# Side-chain swaps in a minibinder against a Bacillus DUF1433 protein

An exposed β-sheet is an awkward surface to bind. Nonpolar and charged side chains lie close together, so a partner has to cover the former without stranding the latter, and make up for the hydrogen bonds lost as water is displaced. Here the sheet belongs to a DUF1433 domain-containing protein from Bacillus, and the partner is an 85-residue minibinder.

Target sequence: MRKRYLFLIIVIILIFFGGYKYREHKNEQKEQVIKDKAEKVAIQYFKEQENLDITVTKFKFTPSDLGSIFVSGHVTTEPTRRILAVVNYKDNYKVESTGLDEEKK

Starting binder: SSPFKFTLSEENEEFVRNHADRIAAALGKVFAEFGAKPSELLAPMGGDDPNDPDGLDFFFLIKRDGRIWLYRVDPDGDIEVDLLQ

A model of the two together, with the target as the first chain:
Amino acid sequence: MRKRYLFLIIVIILIFFGGYKYREHKNEQKEQVIKDKAEKVAIQYFKEQENLDITVTKFKFTPSDLGSIFVSGHVTTEPTRRILAVVNYKDNYKVESTGLDEEKK
Amino acid sequence: SSPFKFTLSEENEEFVRNHADRIAAALGKVFAEFGAKPSELLAPMGGDDPNDPDGLDFFFLIKRDGRIWLYRVDPDGDIEVDLLQ
């Protein structure tokens, strides 16, 4: 009788662990979709507004209720000329703010 | 190398204006705890704390040692630091 209860407890723990792993996997898929869209709008922004081709290298999410993702990279032909875009993925992927190293003289 | 210029959105400028005293207090904690200097600040930002819907988080983009850092100050005053570039 006690071994049956111990077995049930172990099964319940495994169910919670499996649910945690499933949720973690779904969150990663959602984040990748956001990263892909944010990258596209950042590339379009710098092409249209600055006439620059950029290479995106890094993403950093803020907390999800802020709705922002930082898109980091550089001008494709000038690897030391950094770019940054702040994209609001909860407001139609609006580019809220941008950073760019100034052009050399 | 060239200076890094950061352009704020109108919405972020409004947020900064509406929360100026609280942003200044949070920024003071960043300066005091991490030795950051006002000349290193690129931009303040902010938003709701996901763990406390009545609280606000404040974010600061700081250029230090040739890198761009994100400092997050939560409503409790705890500071997280992340490297952006």

All structures and binding outcomes here are predictions, with no measured affinities to back them. Each variant is made from the best design so far, called the template, and compared with it. The first template is the starting binder, which cannot be placed on the target with confidence.

1. Swapping binder Pro3 to Tyr leaves computed binding about the same. The position is in the N-terminal loop, and since neither version docks reliably, there are no contacts to compare. Proline stays.

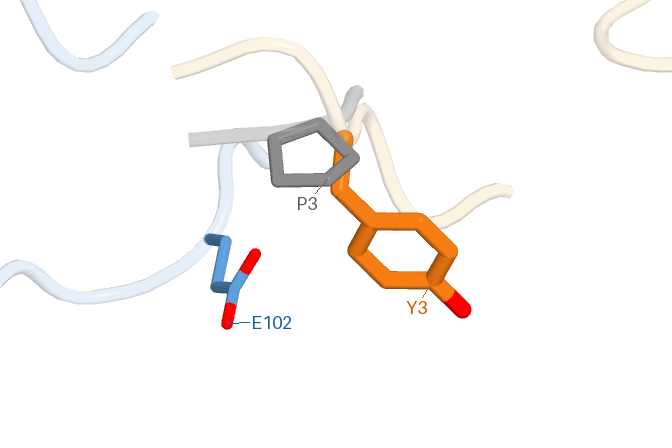
Pro3 to Tyr near target Glu102, with the old side chain gray, the new one orange and target residues blue. Each close-up shows one of several predicted models, with close polar atoms joined by dashes; some don't hold up in repeat predictions, and the text doesn't count them.

2. With Leu84 to Phe, in the binder's C-terminal loop, predicted affinity decreases. The complex is uncertain before and after, so the structures cannot tell us what the aromatic ring upsets. The swap is dropped.

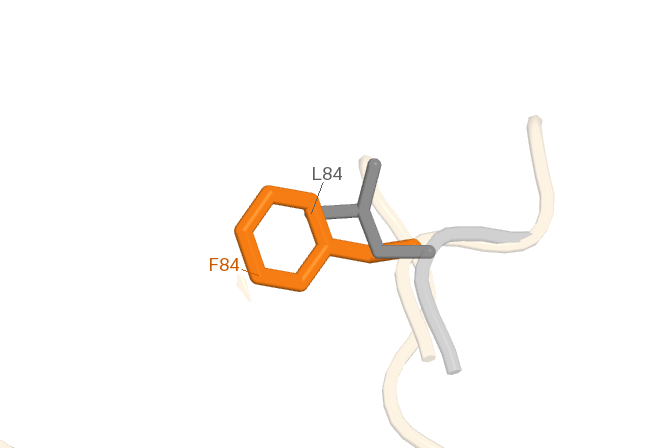
Binder Leu84 to Phe, with the old binder laid onto the new pose and no target residue close enough to draw.

3. Changing the same Leu84 to Ser gives a poorer predicted binder, again with no dependable placement. Leucine is retained, having outdone both a larger ring and a small polar group, which hints that the position suits a medium-sized nonpolar side chain.

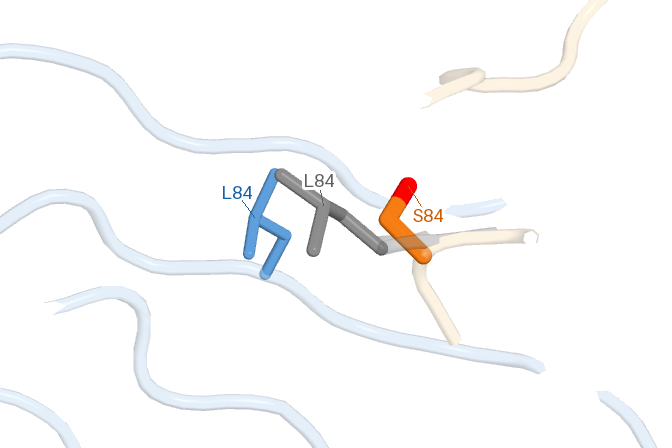
Binder Leu84 to Ser near the target's own Leu84, with the old binder laid onto the new pose.

4. The predicted effect of Ser2 to Asn is neutral. One small polar residue replaces another in the binder's N-terminal loop, the binding mode remains unresolved, and the template is unchanged.

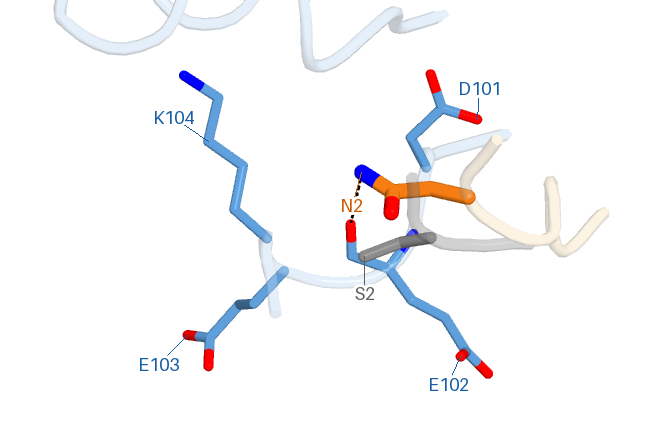
Ser2 to Asn, with target Asp101, Glu102, Glu103 and Lys104.

5. Asp48 to Ser, in the binder's second strand, is predicted to be harmless. Removing this negative charge does not settle the binder onto the target, and the swap is not kept.

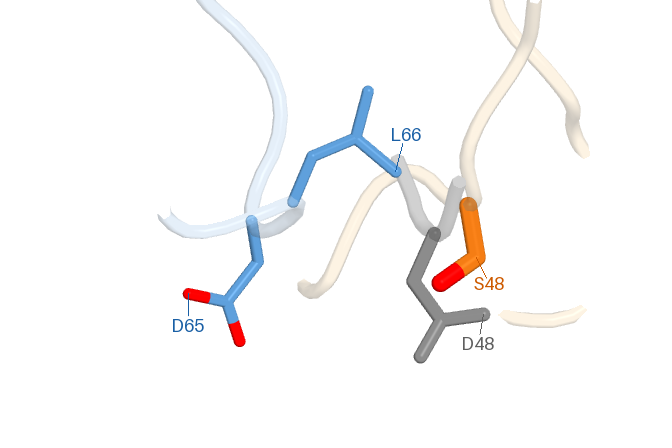
Asp48 to Ser beside target Asp65 and Leu66.

6. Arg72 to Ile makes computed binding go up, and this variant becomes the template. The binder now takes a well-defined position, although Ile72, on its fourth strand, makes no consistent contact with the target. Direct contacts therefore do not explain the gain. Perhaps the β-branched isoleucine steadies the strand, or the long, charged arginine hinders docking.

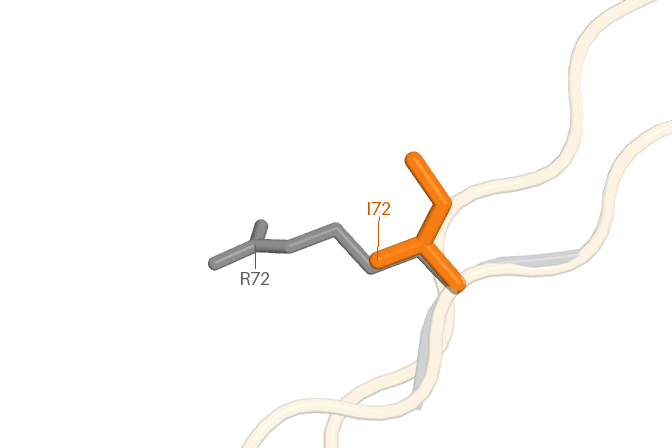
Arg72 to Ile, with the old binder laid onto the new pose and no target residue within drawing range.

7. Gly66 to Trp and Asp82 to Gln come together, and predicted affinity decreases sharply. In the template, the loop backbone at Gly66 hydrogen-bonds to target Arg82, while Asp82, on the fifth strand, lies against target Lys60 in a salt bridge. The variant no longer docks reliably and is discarded. Glutamine cannot supply the charge and tryptophan may strain the loop, but we cannot apportion the blame.

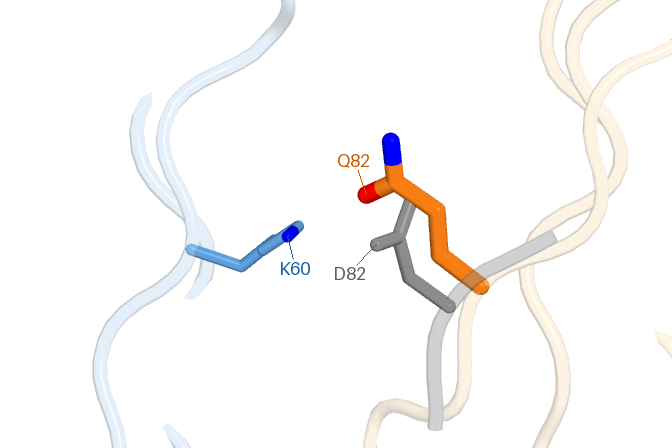
Asp82 to Gln with target Lys60.

8. Computed binding holds level when Thr7 is changed to Tyr. Either residue, in the binder's first strand, makes a main-chain hydrogen bond to the backbone of target Thr98, which probably explains the tolerance. A salt bridge also appears between binder Lys5 and target Glu102, without evident benefit. Threonine stays.

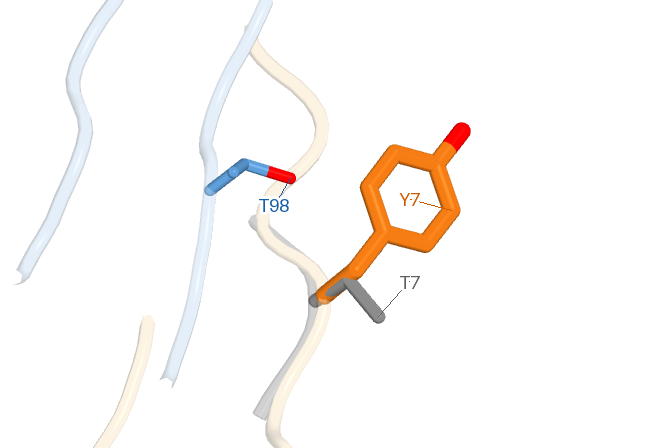
Thr7 to Tyr alongside target Thr98.

9. Leu70 to Tyr is predicted to be harmful. The leucine, on the fourth strand, rests against target Phe70, whereas with tyrosine the placement becomes uncertain. A plausible reading is that this nonpolar contact has no room for a rigid ring or no partner for its hydroxyl. The template keeps leucine.

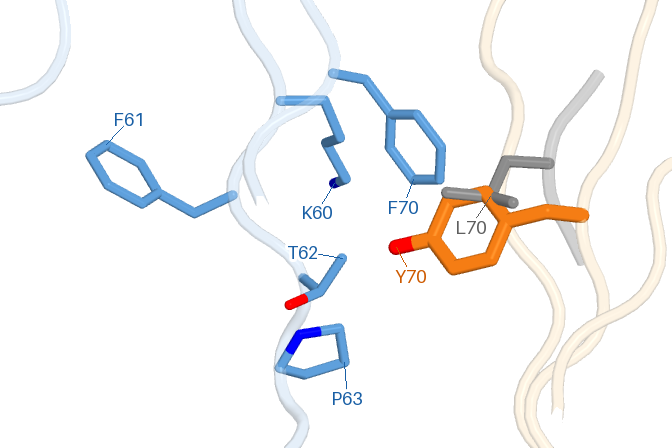
Leu70 to Tyr among target Lys60, Phe61, Thr62, Pro63 and Phe70.

10. Binder Leu84 to Phe, now on the Ile72 template, has a strongly negative predicted effect and is rejected. This time we can see what is at stake: the leucine nestles among target Lys60, Phe70 and Leu84, and its backbone hydrogen-bonds to target Ser72. With phenylalanine the defined complex is lost, possibly because a broad, flat ring fits that space badly.

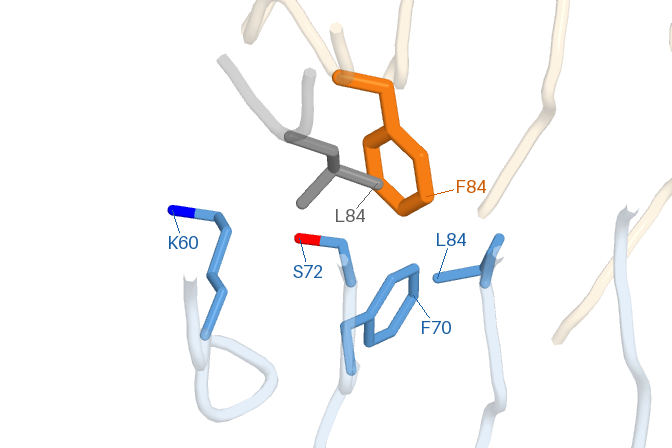
Binder Leu84 to Phe with target Lys60, Phe70, Ser72 and Leu84.

11. Pro3 to Asn makes little difference to predicted affinity. Both residues lie against target Glu102 and bond to it backbone to backbone. Asparagine adds another hydrogen bond there, and binder Ser2 gains bonds to target Arg82 and Asp101. Such bonds near a chain end may merely replace those made with water. The swap is not carried forward.

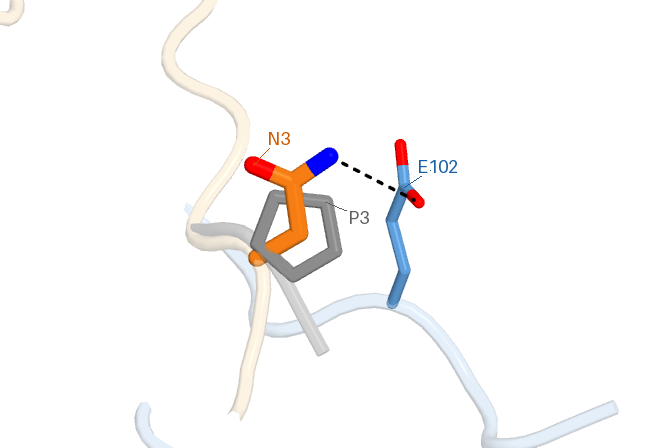
Pro3 to Asn next to target Glu102.

12. With Phe6 to Asp, computed binding goes down steeply. The phenylalanine extends from the first strand over target Leu84, Val86, Ser97 and Thr98, while the aspartate variant has no trustworthy docking. Burying a carboxylate against this partly hydrophobic patch is likely to be costly, and the template stands.

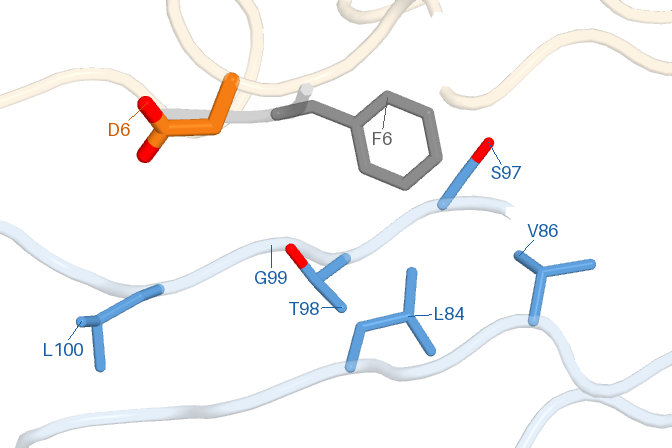
Phe6 to Asp, with the variant laid onto the earlier pose near target Leu84, Val86, Ser97 and Thr98.

13. Gly47 to Lys yields a better predicted binder and is adopted. The glycine, in the second strand, only grazes target Leu66. Lysine lies against that leucine and forms a salt bridge with target Glu96. Both parts of the side chain seem useful, with the methylenes covering nonpolar surface and the amine meeting an acid.

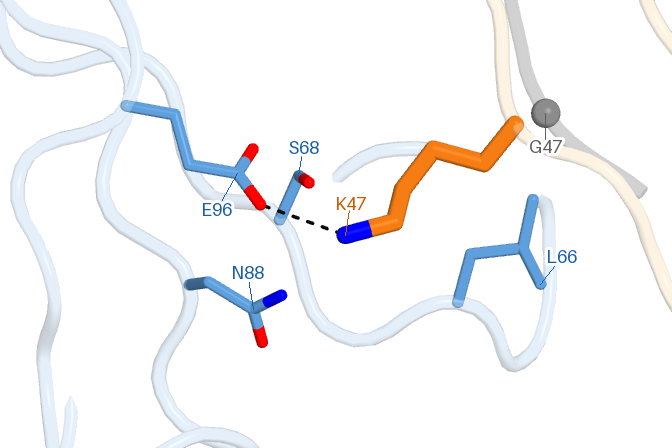
Gly47 to Lys with target Leu66, Ser68, Asn88 and Glu96.

14. For Asp57 to Tyr, the predicted effect is positive. On the third strand, aspartate makes only glancing contact with target Pro63 and Ser64, whereas tyrosine settles against Pro63 and Leu66. Covering these nonpolar loop residues with a ring probably accounts for the gain, even though binder Phe6 loses touch with target Val86. Tyr57 joins the template.

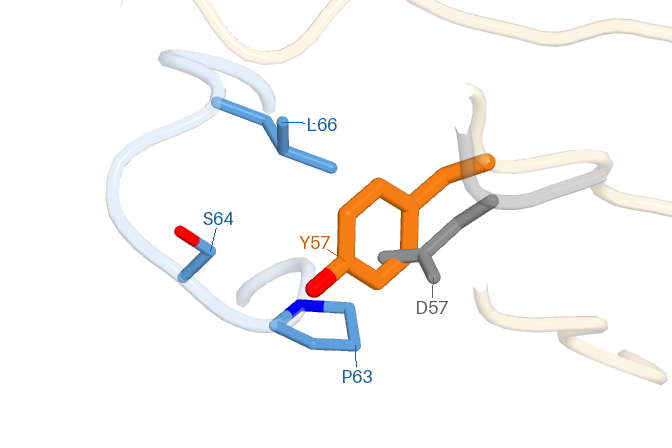
Asp57 to Tyr beside target Pro63, Ser64 and Leu66.

15. Asn12 to Gln, in the first helix, is neither a better nor a poorer predicted binder. Asparagine's hydrogen bond to target Ser97 gives way to a faint contact with target Glu96, and binder Asp49 comes off target Leu66. Neither lost interaction appears essential. The template remains as it is.

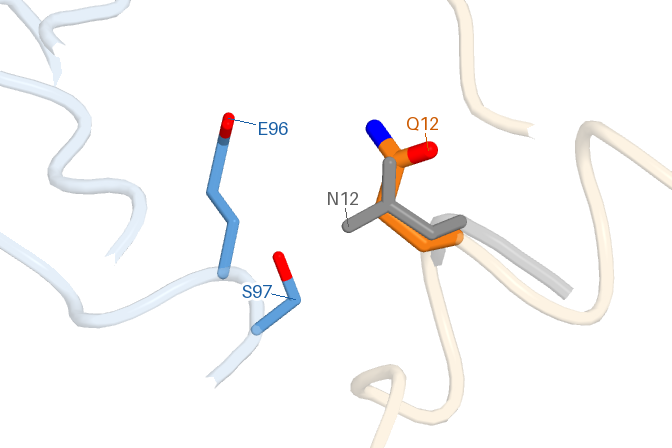
Asn12 to Gln near target Glu96 and Ser97.

16. When Phe6 to Val is combined with Asn12 to Gln, predicted affinity increases, and both swaps are carried forward. Phenylalanine contacts target Leu84, Ser97, Thr98 and Gly99, while valine just brushes the last two. Gln12 gives up the bond to target Ser97 and leans on Glu96, and binder Asp49 again leaves target Leu66. Because Gln12 alone is neutral, valine seems to matter, by itself or in concert with it. The thinner contacts do not explain why. Valine favors β-strands and, unlike aspartate, is nonpolar, so it may support the first strand without burying a charge.

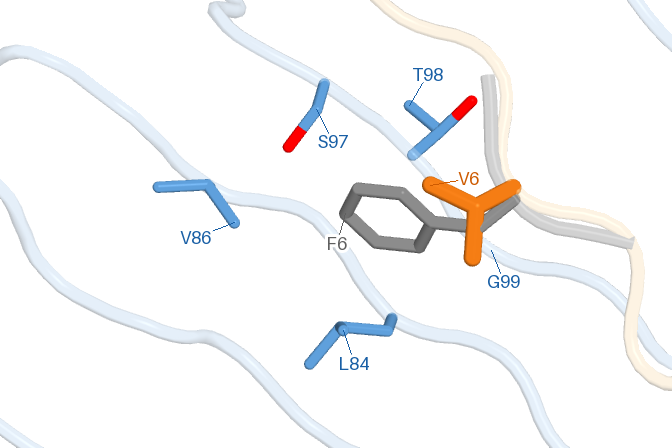
Phe6 to Val with target Leu84, Val86, Ser97, Thr98 and Gly99.

17. Asp48 to Asn leaves computed binding essentially unchanged. Acid and amide alike scarcely reach target Leu66. Binder Lys47 gains a hydrogen bond to that residue's backbone, while binder Leu84 loses its bond to target Ser72. As with the earlier serine, the charge here seems unimportant, and aspartate stays.

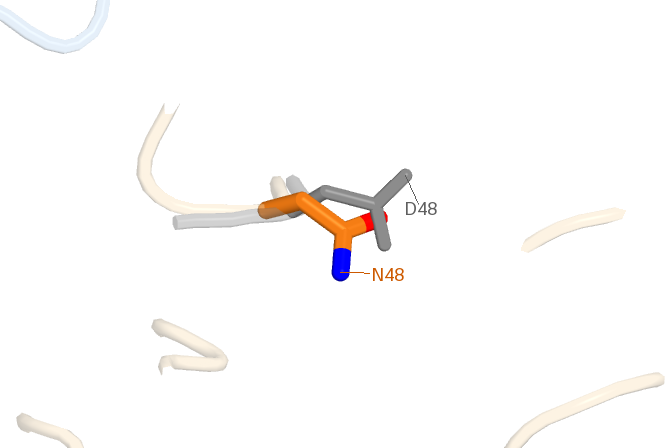
Asp48 to Asn, with no target residue near enough to be shown.

18. Binder Leu84 to Met is predicted to be harmless, but is not adopted. Methionine still meets target Lys60 and Phe70, though it loses target Leu84 and the backbone bond to Ser72. Elsewhere, binder Asp49 picks up target Leu66, and binder Tyr57 picks up target Ser64. A flexible nonpolar chain of about leucine's size apparently serves where phenylalanine and serine do not.

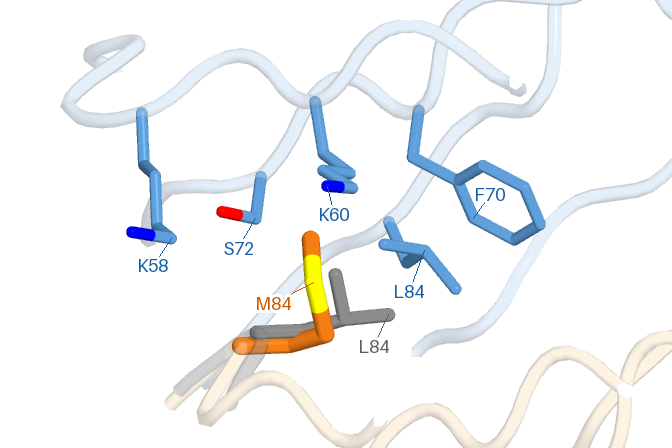
Binder Leu84 to Met among target Lys58, Lys60, Phe70, Ser72 and Leu84.

19. Predicted affinity stays about level with Lys5 to Met. This first-strand position keeps its main-chain hydrogen bond to target Leu100, and methionine adds contact with target Glu102. As at position 7, the backbone seems to count for more than the side chain, and lysine remains.

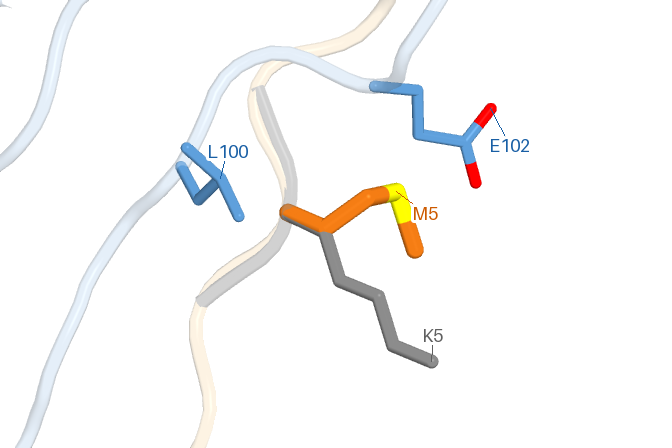
Lys5 to Met with target Leu100 and Glu102.

The best design overall is variant 16, which carries Phe6 to Val, Asn12 to Gln, Gly47 to Lys, Asp57 to Tyr and Arg72 to Ile. It is a far better predicted binder than the start, and its interface is modelled with confidence.

Final sequence: SSPFKVTLSEEQEEFVRNHADRIAAALGKVFAEFGAKPSELLAPMGKDDPNDPDGLYFFFLIKRDGRIWLYIVDPDGDIEVDLLQ

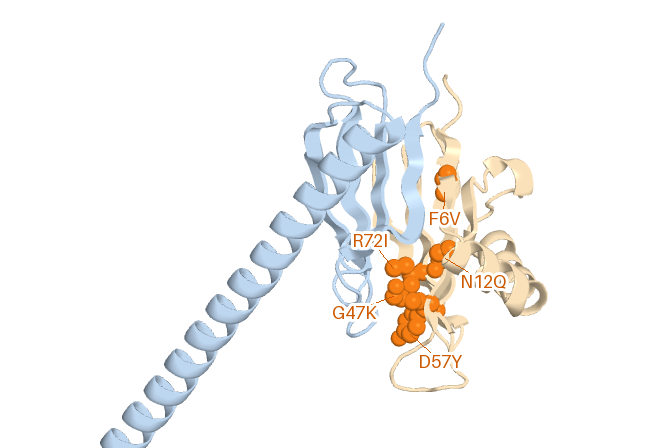
The whole final complex, with the target pale blue, the binder pale orange and side chains that differ from the start as orange spheres.

The predictions favor a binder that pairs with the target's backbone and covers the adjoining sheet face. Binder Pro3, Lys5, Thr7 and Ser9 make main-chain hydrogen bonds to target Glu102, Leu100, Thr98 and Glu96, respectively, and the swaps tried at the first three matter little. Between them, binder Phe4 lies over target Ile83 and Leu84 and their neighbors. Position 6 appears to need a nonpolar side chain, with valine preferred when Gln12 is present.

On the sheet face, target Phe70 is surrounded by binder Met45, Phe59, Leu70 and Leu84. Of the residues tried, computed binding favors leucine at 70 and leucine or methionine at 84. Toward the target loop bearing Pro63 and Leu66, it favors tyrosine over aspartate at binder position 57 and isoleucine over arginine at 72, which touches Pro63 in the final model. Complementary charges flank this nonpolar center: binder Lys47 pairs with target Glu96, and binder Glu80 and Asp82 with target Lys60.

The predictions argue against an acid at binder position 6, aromatic rings at 70 or 84, serine at 84, and the combination of Trp66 with Gln82. Extra polar contacts near the binder's N-terminus bring no clear predicted gain.